# Side-chain replacements in a nanobody against an SCP domain-containing protein

The target was an SCP domain-containing protein from *Clitoria ternatea*: MCYITLAQDSPEEYLDEHNKARAEVGVGPLKWNETIAAYALKYAKLMVEKNCDVAPSRGPYGESQALGVEMSGADAVTLWLSEKPNYELKSNKCVFGECSHYTQMVWRNSTDLGCASLKCPTVGVFIICNYSPPGNIKGETPY

The starting nanobody, numbered sequentially along its chain, was: DVQLQASGGGSVQAGGSLRLSCVASQNIFSFPVTGWYRQVPGSQRERVALIISIDPTYAGSVEGRFTISRDNAKNSIYLQMNNLKPEDSAVYYCRALGFDSYWGQGTQVTVSS

Predicted starting complex, target first:
Amino acid sequence: MCYITLAQDSPEEYLDEHNKARAEVGVGPLKWNETIAAYALKYAKLMVEKNCDVAPSRGPYGESQALGVEMSGADAVTLWLSEKPNYELKSNKCVFGECSHYTQMVWRNSTDLGCASLKCPTVGVFIICNYSPPGNIKGETPY
Amino acid sequence: DVQLQASGGGSVQAGGSLRLSCVASQNIFSFPVTGWYRQVPGSQRERVALIISIDPTYAGSVEGRFTISRDNAKNSIYLQMNNLKPEDSAVYYCRALGFDSYWGQGTQVTVSS
Repeated sequence: MCYITLAQDSPEEYLDEHNKARAEVGVGPLKWNETIAAYALKYAKLMVEKNCDVAPSRGPYGESQALGVEMSGADAVTLWLSEKPNYELKSNKCVFGECSHYTQMVWRNSTDLGCASLKCPTVGVFIICNYSPPGNIKGETPY
Repeated sequence: DVQLQASGGGSVQAGGSLRLSCVASQNIFSFPVTGWYRQVPGSQRERVALIISIDPTYAGSVEGRFTISRDNAKNSIYLQMNNLKPEDSAVYYCRALGFDSYWGQGTQVTVSS
């Protein structure tokens, strides 16, 4: 029997928590984009080849990455969302820690999402989401 | 290394209530995400209620009926389950999620018609 590592993580697993967070701040939902998902998968394959010595893809999209033991796509999105209290809208700053994954999640002008997850042997699961148009533009607020 | 101890399961009639507890051996507030999942035999574990940083969130099927909370002094998280339905019957697992992930041993909830 041939096991195909098709996405165990459906588009809904990535989209649902993004769109719940976006609704909370009054921005429109992301929609799944297969072209962006194919980009994400291609990069995830490269990262697996490098034994998940992770690096940004430096492509045309906004980007969030995660690497963790037994991590699902939904887990990664949840961890990115956990940065919400680190962000202060009034000052448009991360007041502690990281907040850029959260601000990308709720970035008003980003409309499309594509993600992939792949297992890196002995390291964990690599997860990448890409956004178009890219968010986190210097000097702009996400919402 | 974190150990999680889940308790409070049992059998109730539909419409009844239960309160689950999860006590951690170490400070679980260093984990960005804590909460509860459930599993019916033959299915994957599904998310029930999580505290994401400081914000509770719920699966749609339990929203309005379940309340997640935590007690920092007792290093514990709780799940208050009201208006229980037979489809809530499952093994409930608590979890602490960060770069590492830890699970409790589970506690059975059985809701009869």

All structures and binding outcomes described here were predicted by computation, and none was measured in an assay.

## 1. Candidate S53N

The candidate carrying S53N in CDR2 was predicted to bind more weakly than the starting design, which remained the running best. The binder's S53 had rested against target S82 and P85. Asparagine kept the P85 contact and formed a hydrogen bond to the backbone of S82, while binder R95 gained one to the backbone of target E70. These bonds may not have repaid the cost of stripping water from the polar groups.

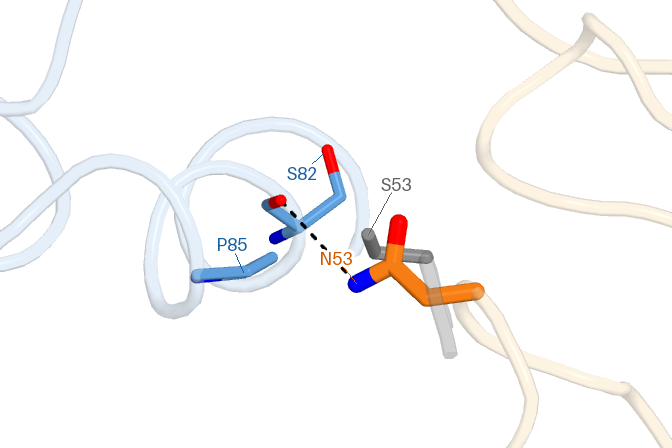
S53N is shown beside target S82 and P85, with the old side chain in gray, the new one in orange and target residues in blue. Dashes in these pictures mark polar contacts in a single prediction; only those that persist from model to model count as bonds in the text.

## 2. Candidate F99Y

Grafting F99Y onto the running best improved its predicted grip on the target. In CDR3, F99 had only grazed target L67, G68 and V69, whereas tyrosine settled against target M71 and L79. Methionine and leucine offer an aromatic ring a good nonpolar surface, which probably accounted for the gain. F99Y was carried forward.

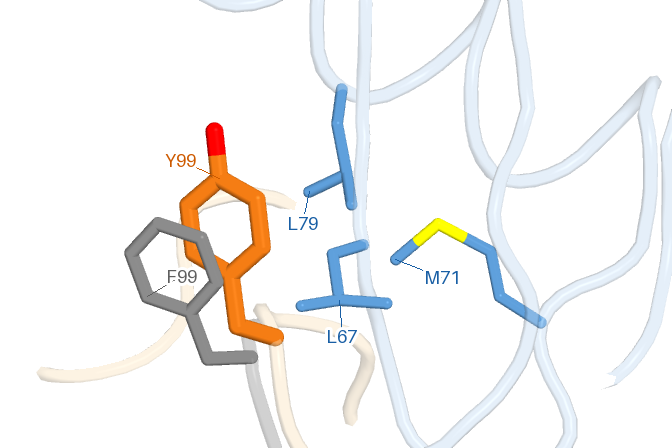
F99Y is shown with target L67, M71 and L79.

## 3. Candidate P32L, I52R, Y58N

Following P32L in CDR1 and I52R and Y58N in CDR2, the binder was expected to bind far less tightly than the running best. Its P32 had touched target L79, I52 had lain against target T78, L81 and S82, and the backbone of Y58 had hydrogen-bonded to target K20. The candidate could not be placed reliably on the target. Arginine may have suited the uncharged patch around position 52 poorly, but no single replacement could be blamed.

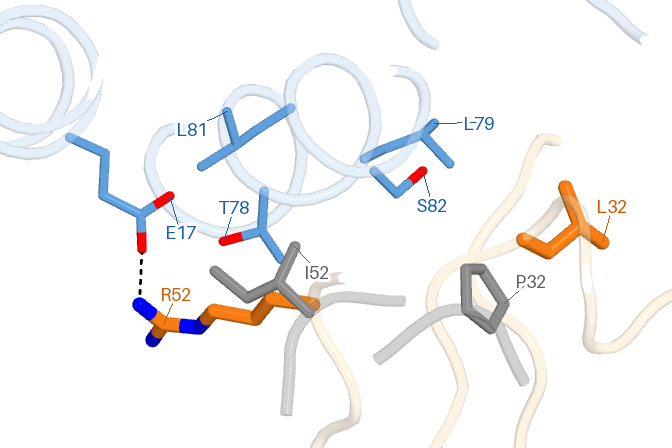
I52R and P32L are shown with target E17, T78, L79, L81 and S82.

## 4. Candidate L97I

With L97I in CDR3, the complex was predicted to form far less readily. The binder's L97 had fitted against target D75 and L79, a helical turn apart, and isoleucine left no dependable binding arrangement. The two side chains are equal in size and similarly hydrophobic, but isoleucine branches closer to the backbone, so shape appeared to matter here.

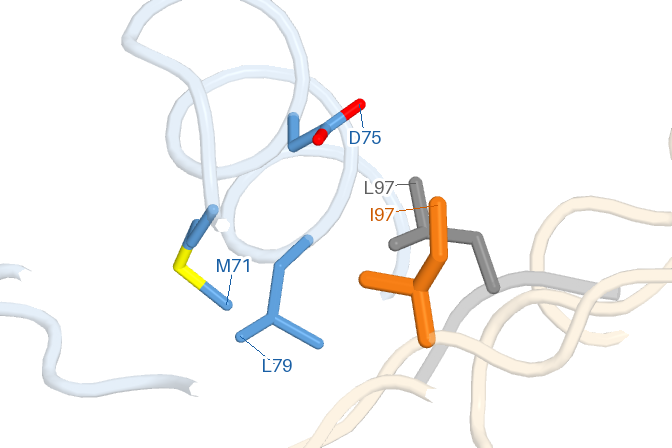
L97I is shown with target M71, D75 and L79.

## 5. Candidate R95N

Predicted binding went down sharply with R95N in CDR3. The binder's R95 had formed a salt bridge with target D75. Asparagine, shorter and neutral, made no lasting contact, and the nanobody sat differently on the target. The charge pair therefore seemed to anchor the original orientation.

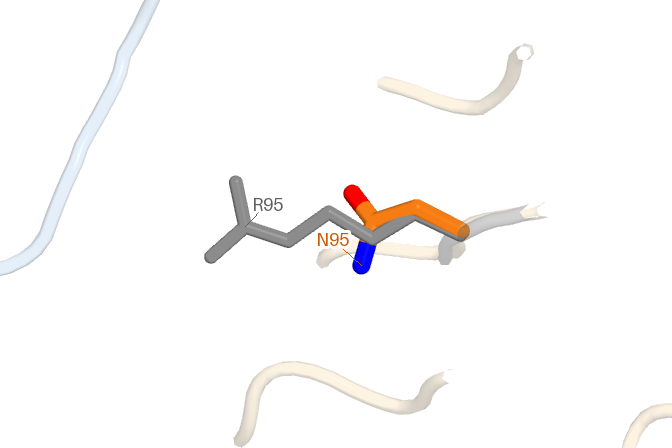
R95N is shown with the old binder laid onto the new pose and no target residue near enough to draw.

## 6. Candidate P32V, D55S, D100G

Together, P32V, D55S and D100G left the modelled hold on the target much looser than that of the running best. Binder P32 had leaned on target L79, while D55 in CDR2 and D100 in CDR3 had merely brushed target K84 and V69, respectively. No trustworthy complex emerged. Removing a proline and adding a glycine may have made the loops too flexible, although the effects could not be separated.

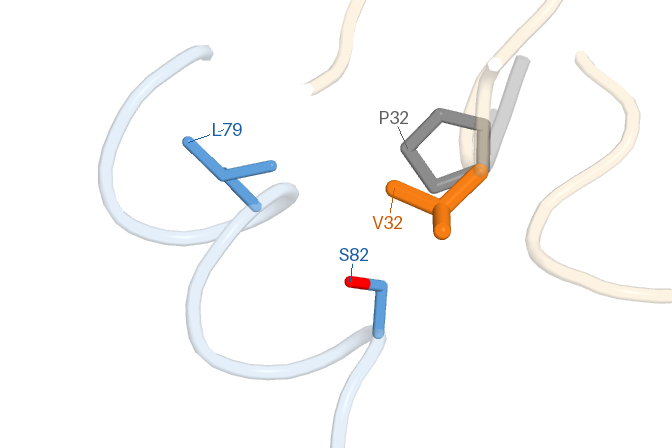
P32V is shown with target L79 and S82.

## 7. Candidate Y58F, L97R, G98A

The candidate combining Y58F, L97R and G98A was predicted to bind far more weakly than the running best. Its position on the target was uncertain. Binder Y58 had reached target K20 through its backbone, which phenylalanine shares, and G98 had only skimmed target M71 and L79. L97R was a plausible but unproven cause, since it put a long, charged side chain where even isoleucine had fared badly.

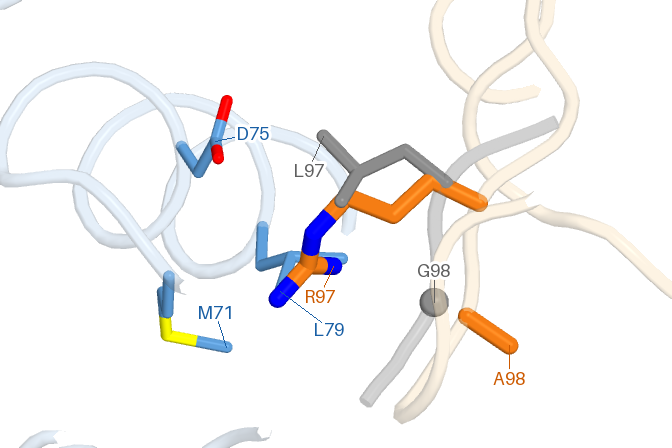
L97R and G98A are shown with target M71, D75 and L79, with the candidate laid onto the earlier design's pose.

## 8. Candidate I52V, S53N, Y99S

Grafting I52V, S53N and Y99S onto the running best loosened its predicted grip. The smaller V52 still met target T78 and S82 but no longer reached L81. Binder N53 again bonded to the S82 backbone, and S99 gave up the tyrosine's contacts with target M71 and L79.

Elsewhere, target D75 gained a hydrogen bond from framework Y37 and a salt bridge from framework R47, but lost touch with binder L97. Binder P32 and T57 also parted from target L79 and K20, respectively. The new polar contacts apparently did not make up for the lost packing.

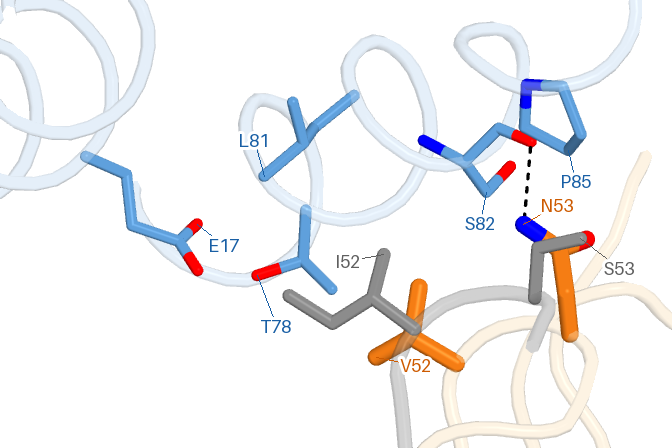
I52V and S53N are shown with target E17, T78, L81, S82 and P85.

## 9. Candidate P32R

Following P32R, the binder was expected to bind far less tightly. Proline had sat against target L79, and with arginine no reliable placement was found. This lone replacement showed that position 32 was sensitive in itself. A large, charged residue probably suited the neighbouring leucine poorly, and CDR1 may also have missed the rigidity of proline.

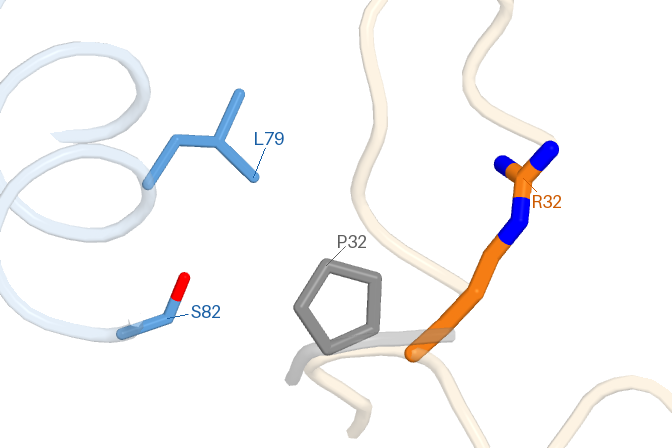
P32R is shown with target L79 and S82.

## 10. Candidate P32V, S53A, D55E

Upon introduction of P32V, S53A and D55E, the complex was predicted to form far less readily. Binder P32 had met target L79, S53 had met target S82 and P85, and D55 had lightly touched target K84. The new contacts were too uncertain to read. The result echoed the earlier candidates lacking P32, without isolating that replacement.

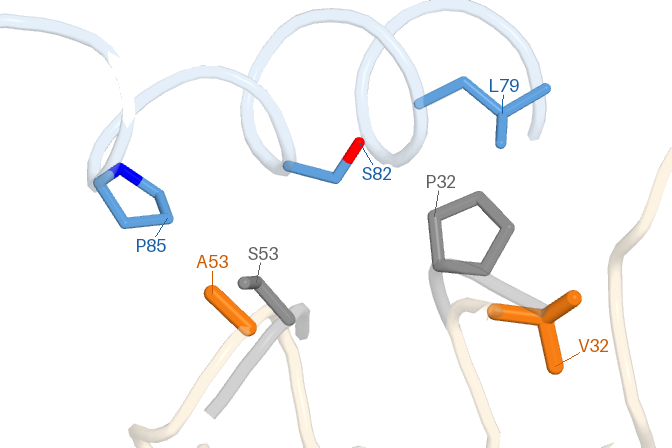
P32V and S53A are shown with target L79, S82 and P85, with the candidate laid onto the earlier design's pose.

## 11. Candidate T57D

Predicted binding went up with T57D in CDR2. Threonine had hydrogen-bonded to target K20, and aspartate turned this into a salt bridge. Binder I54 also came to rest against target P85. The new carboxylate lay near the like charge of target E17, but the gains seemed to outweigh that repulsion. T57D joined F99Y in the running best.

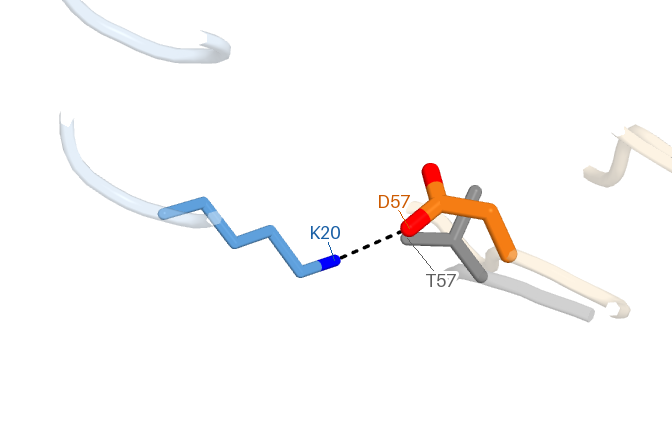
T57D is shown with target K20.

## 12. Candidate D55N, Y58H, G98L

D55N, Y58H and G98L left the modelled hold much looser than that of the running best. Binder D55 had been at the fringe of target K84, G98 at the fringe of target M71 and L79, and the Y58 backbone had bonded to target K20. The candidate had no convincing docked structure, and these modest contacts did not explain so large a loss.

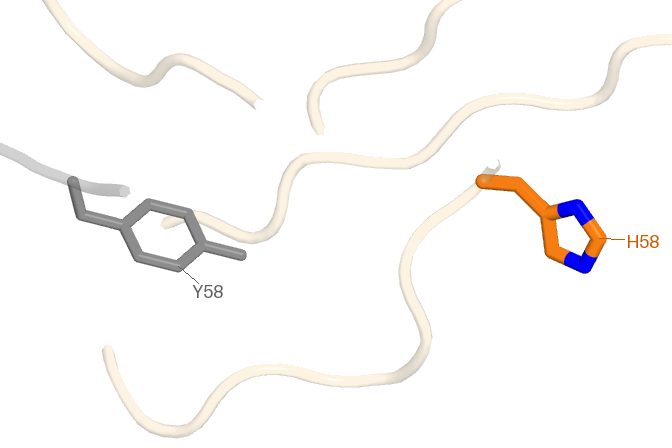
Y58H is shown with the candidate laid onto the earlier design's pose and no target residue near enough to draw.

## 13. Candidate I52L

The candidate carrying I52L was predicted to bind about as strongly as the running best. Leucine kept the contacts with target L81 and S82 but lost T78. Nearby, binder D55 moved against target P85, while S53 drew away from target S82. This site seemed to accept a differently branched hydrophobic residue of equal size, unlike position 97. I52L was not carried forward.

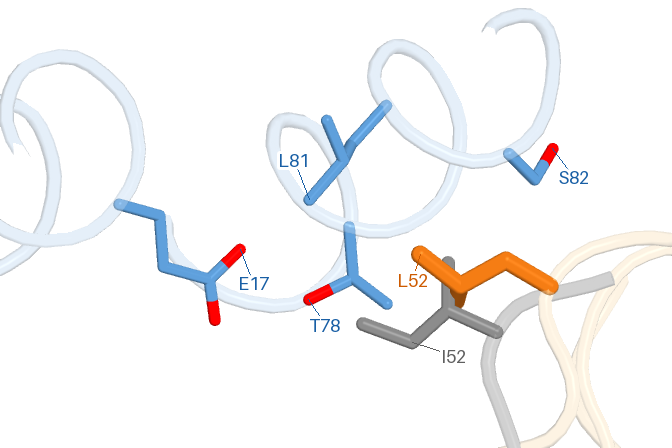
I52L is shown with target E17, T78, L81 and S82.

## 14. Candidate S53Q, G98T, D100I

Grafting S53Q, G98T and D100I onto the running best greatly loosened its predicted grip. Q53 stayed against target S82 and P85 and added a hydrogen bond to the S82 backbone. T98, like glycine, scarcely reached target M71 and L79, and I100 lost the faint contact with target V69.

Binder P32, I52 and I54 separated from target L79, L81 and P85, respectively, suggesting a poorer fit along the helix. As with asparagine, a new hydrogen bond from position 53 accompanied a loss, though here the cause could not be assigned.

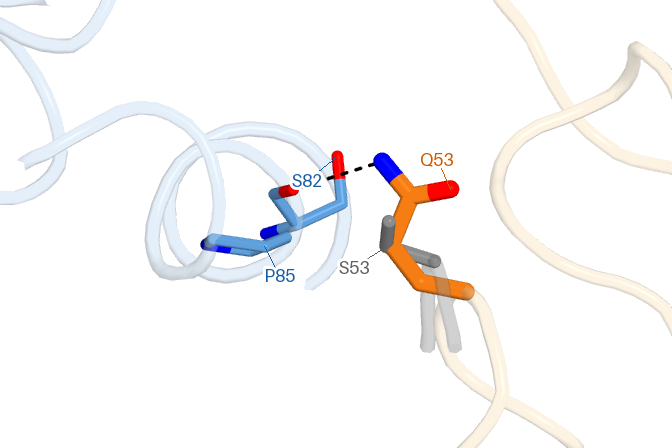
S53Q is shown with target S82 and P85.

## 15. Candidate S53G, I54T, G98R

Following S53G, I54T and G98R, the binder was expected to bind more tightly. G53 retained only slight contact with target S82 and P85, T54 took over the isoleucine's place against P85, and R98 hardly engaged target M71 and L79. Binder D55 gained a salt bridge with target K84, while P32 lost its contact with target L79. Glycine may have let CDR2 adjust to form that bridge, but no replacement was tested alone. All three were carried forward.

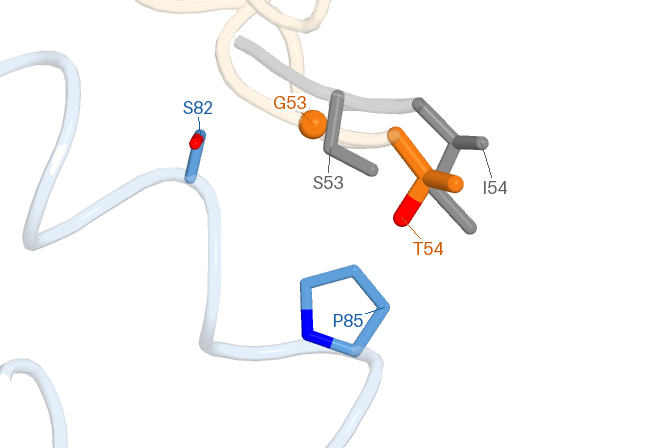
S53G and I54T are shown with target S82 and P85.

## The resulting design

The best design overall combined S53G, I54T, T57D, G98R and F99Y. It was predicted to bind far better than the start, with a confidently modelled interface.

Its sequence was: DVQLQASGGGSVQAGGSLRLSCVASQNIFSFPVTGWYRQVPGSQRERVALIIGTDPDYAGSVEGRFTISRDNAKNSIYLQMNNLKPEDSAVYYCRALRYDSYWGQGTQVTVSS

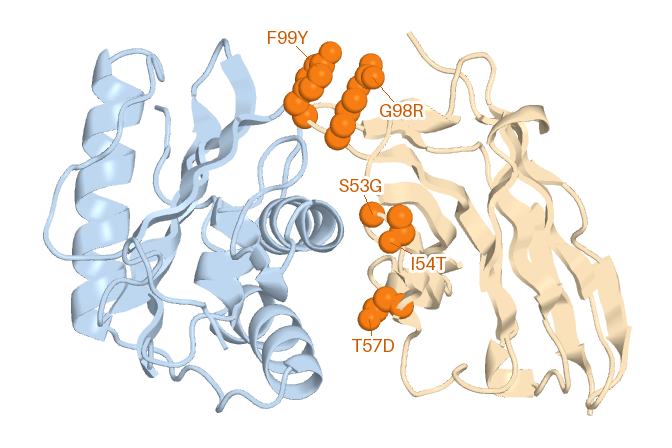
The whole final complex is shown with the target in pale blue, the binder in pale orange and the side chains that differ from the start as orange spheres.

## What the target wanted from a binder

The predictions favored nonpolar contact along the target helix, flanked by complementary charges. In the final model, binder V33 covered target T78 and L79, I52 covered T78, L81 and S82, T54 met P85, and L97 met D75 and L79. Position 97 preferred leucine, while position 52 accepted isoleucine or leucine. Tyrosine was the best residue tried at position 99, although its final contact was a hydrogen bond between its backbone and that of target V69.

The favored charges were arginine at binder positions 47 and 95, facing target E17 and D75, and aspartate at 55 and 57, facing target K84 and K20.

The predictions argued against losing R95, reshaping L97 or placing an amide side chain at position 53. They also favored keeping P32, perhaps for loop shape, since the best design did without its contact. Above all, an added hydrogen bond was no assurance of better predicted binding, especially when nearby packing was lost.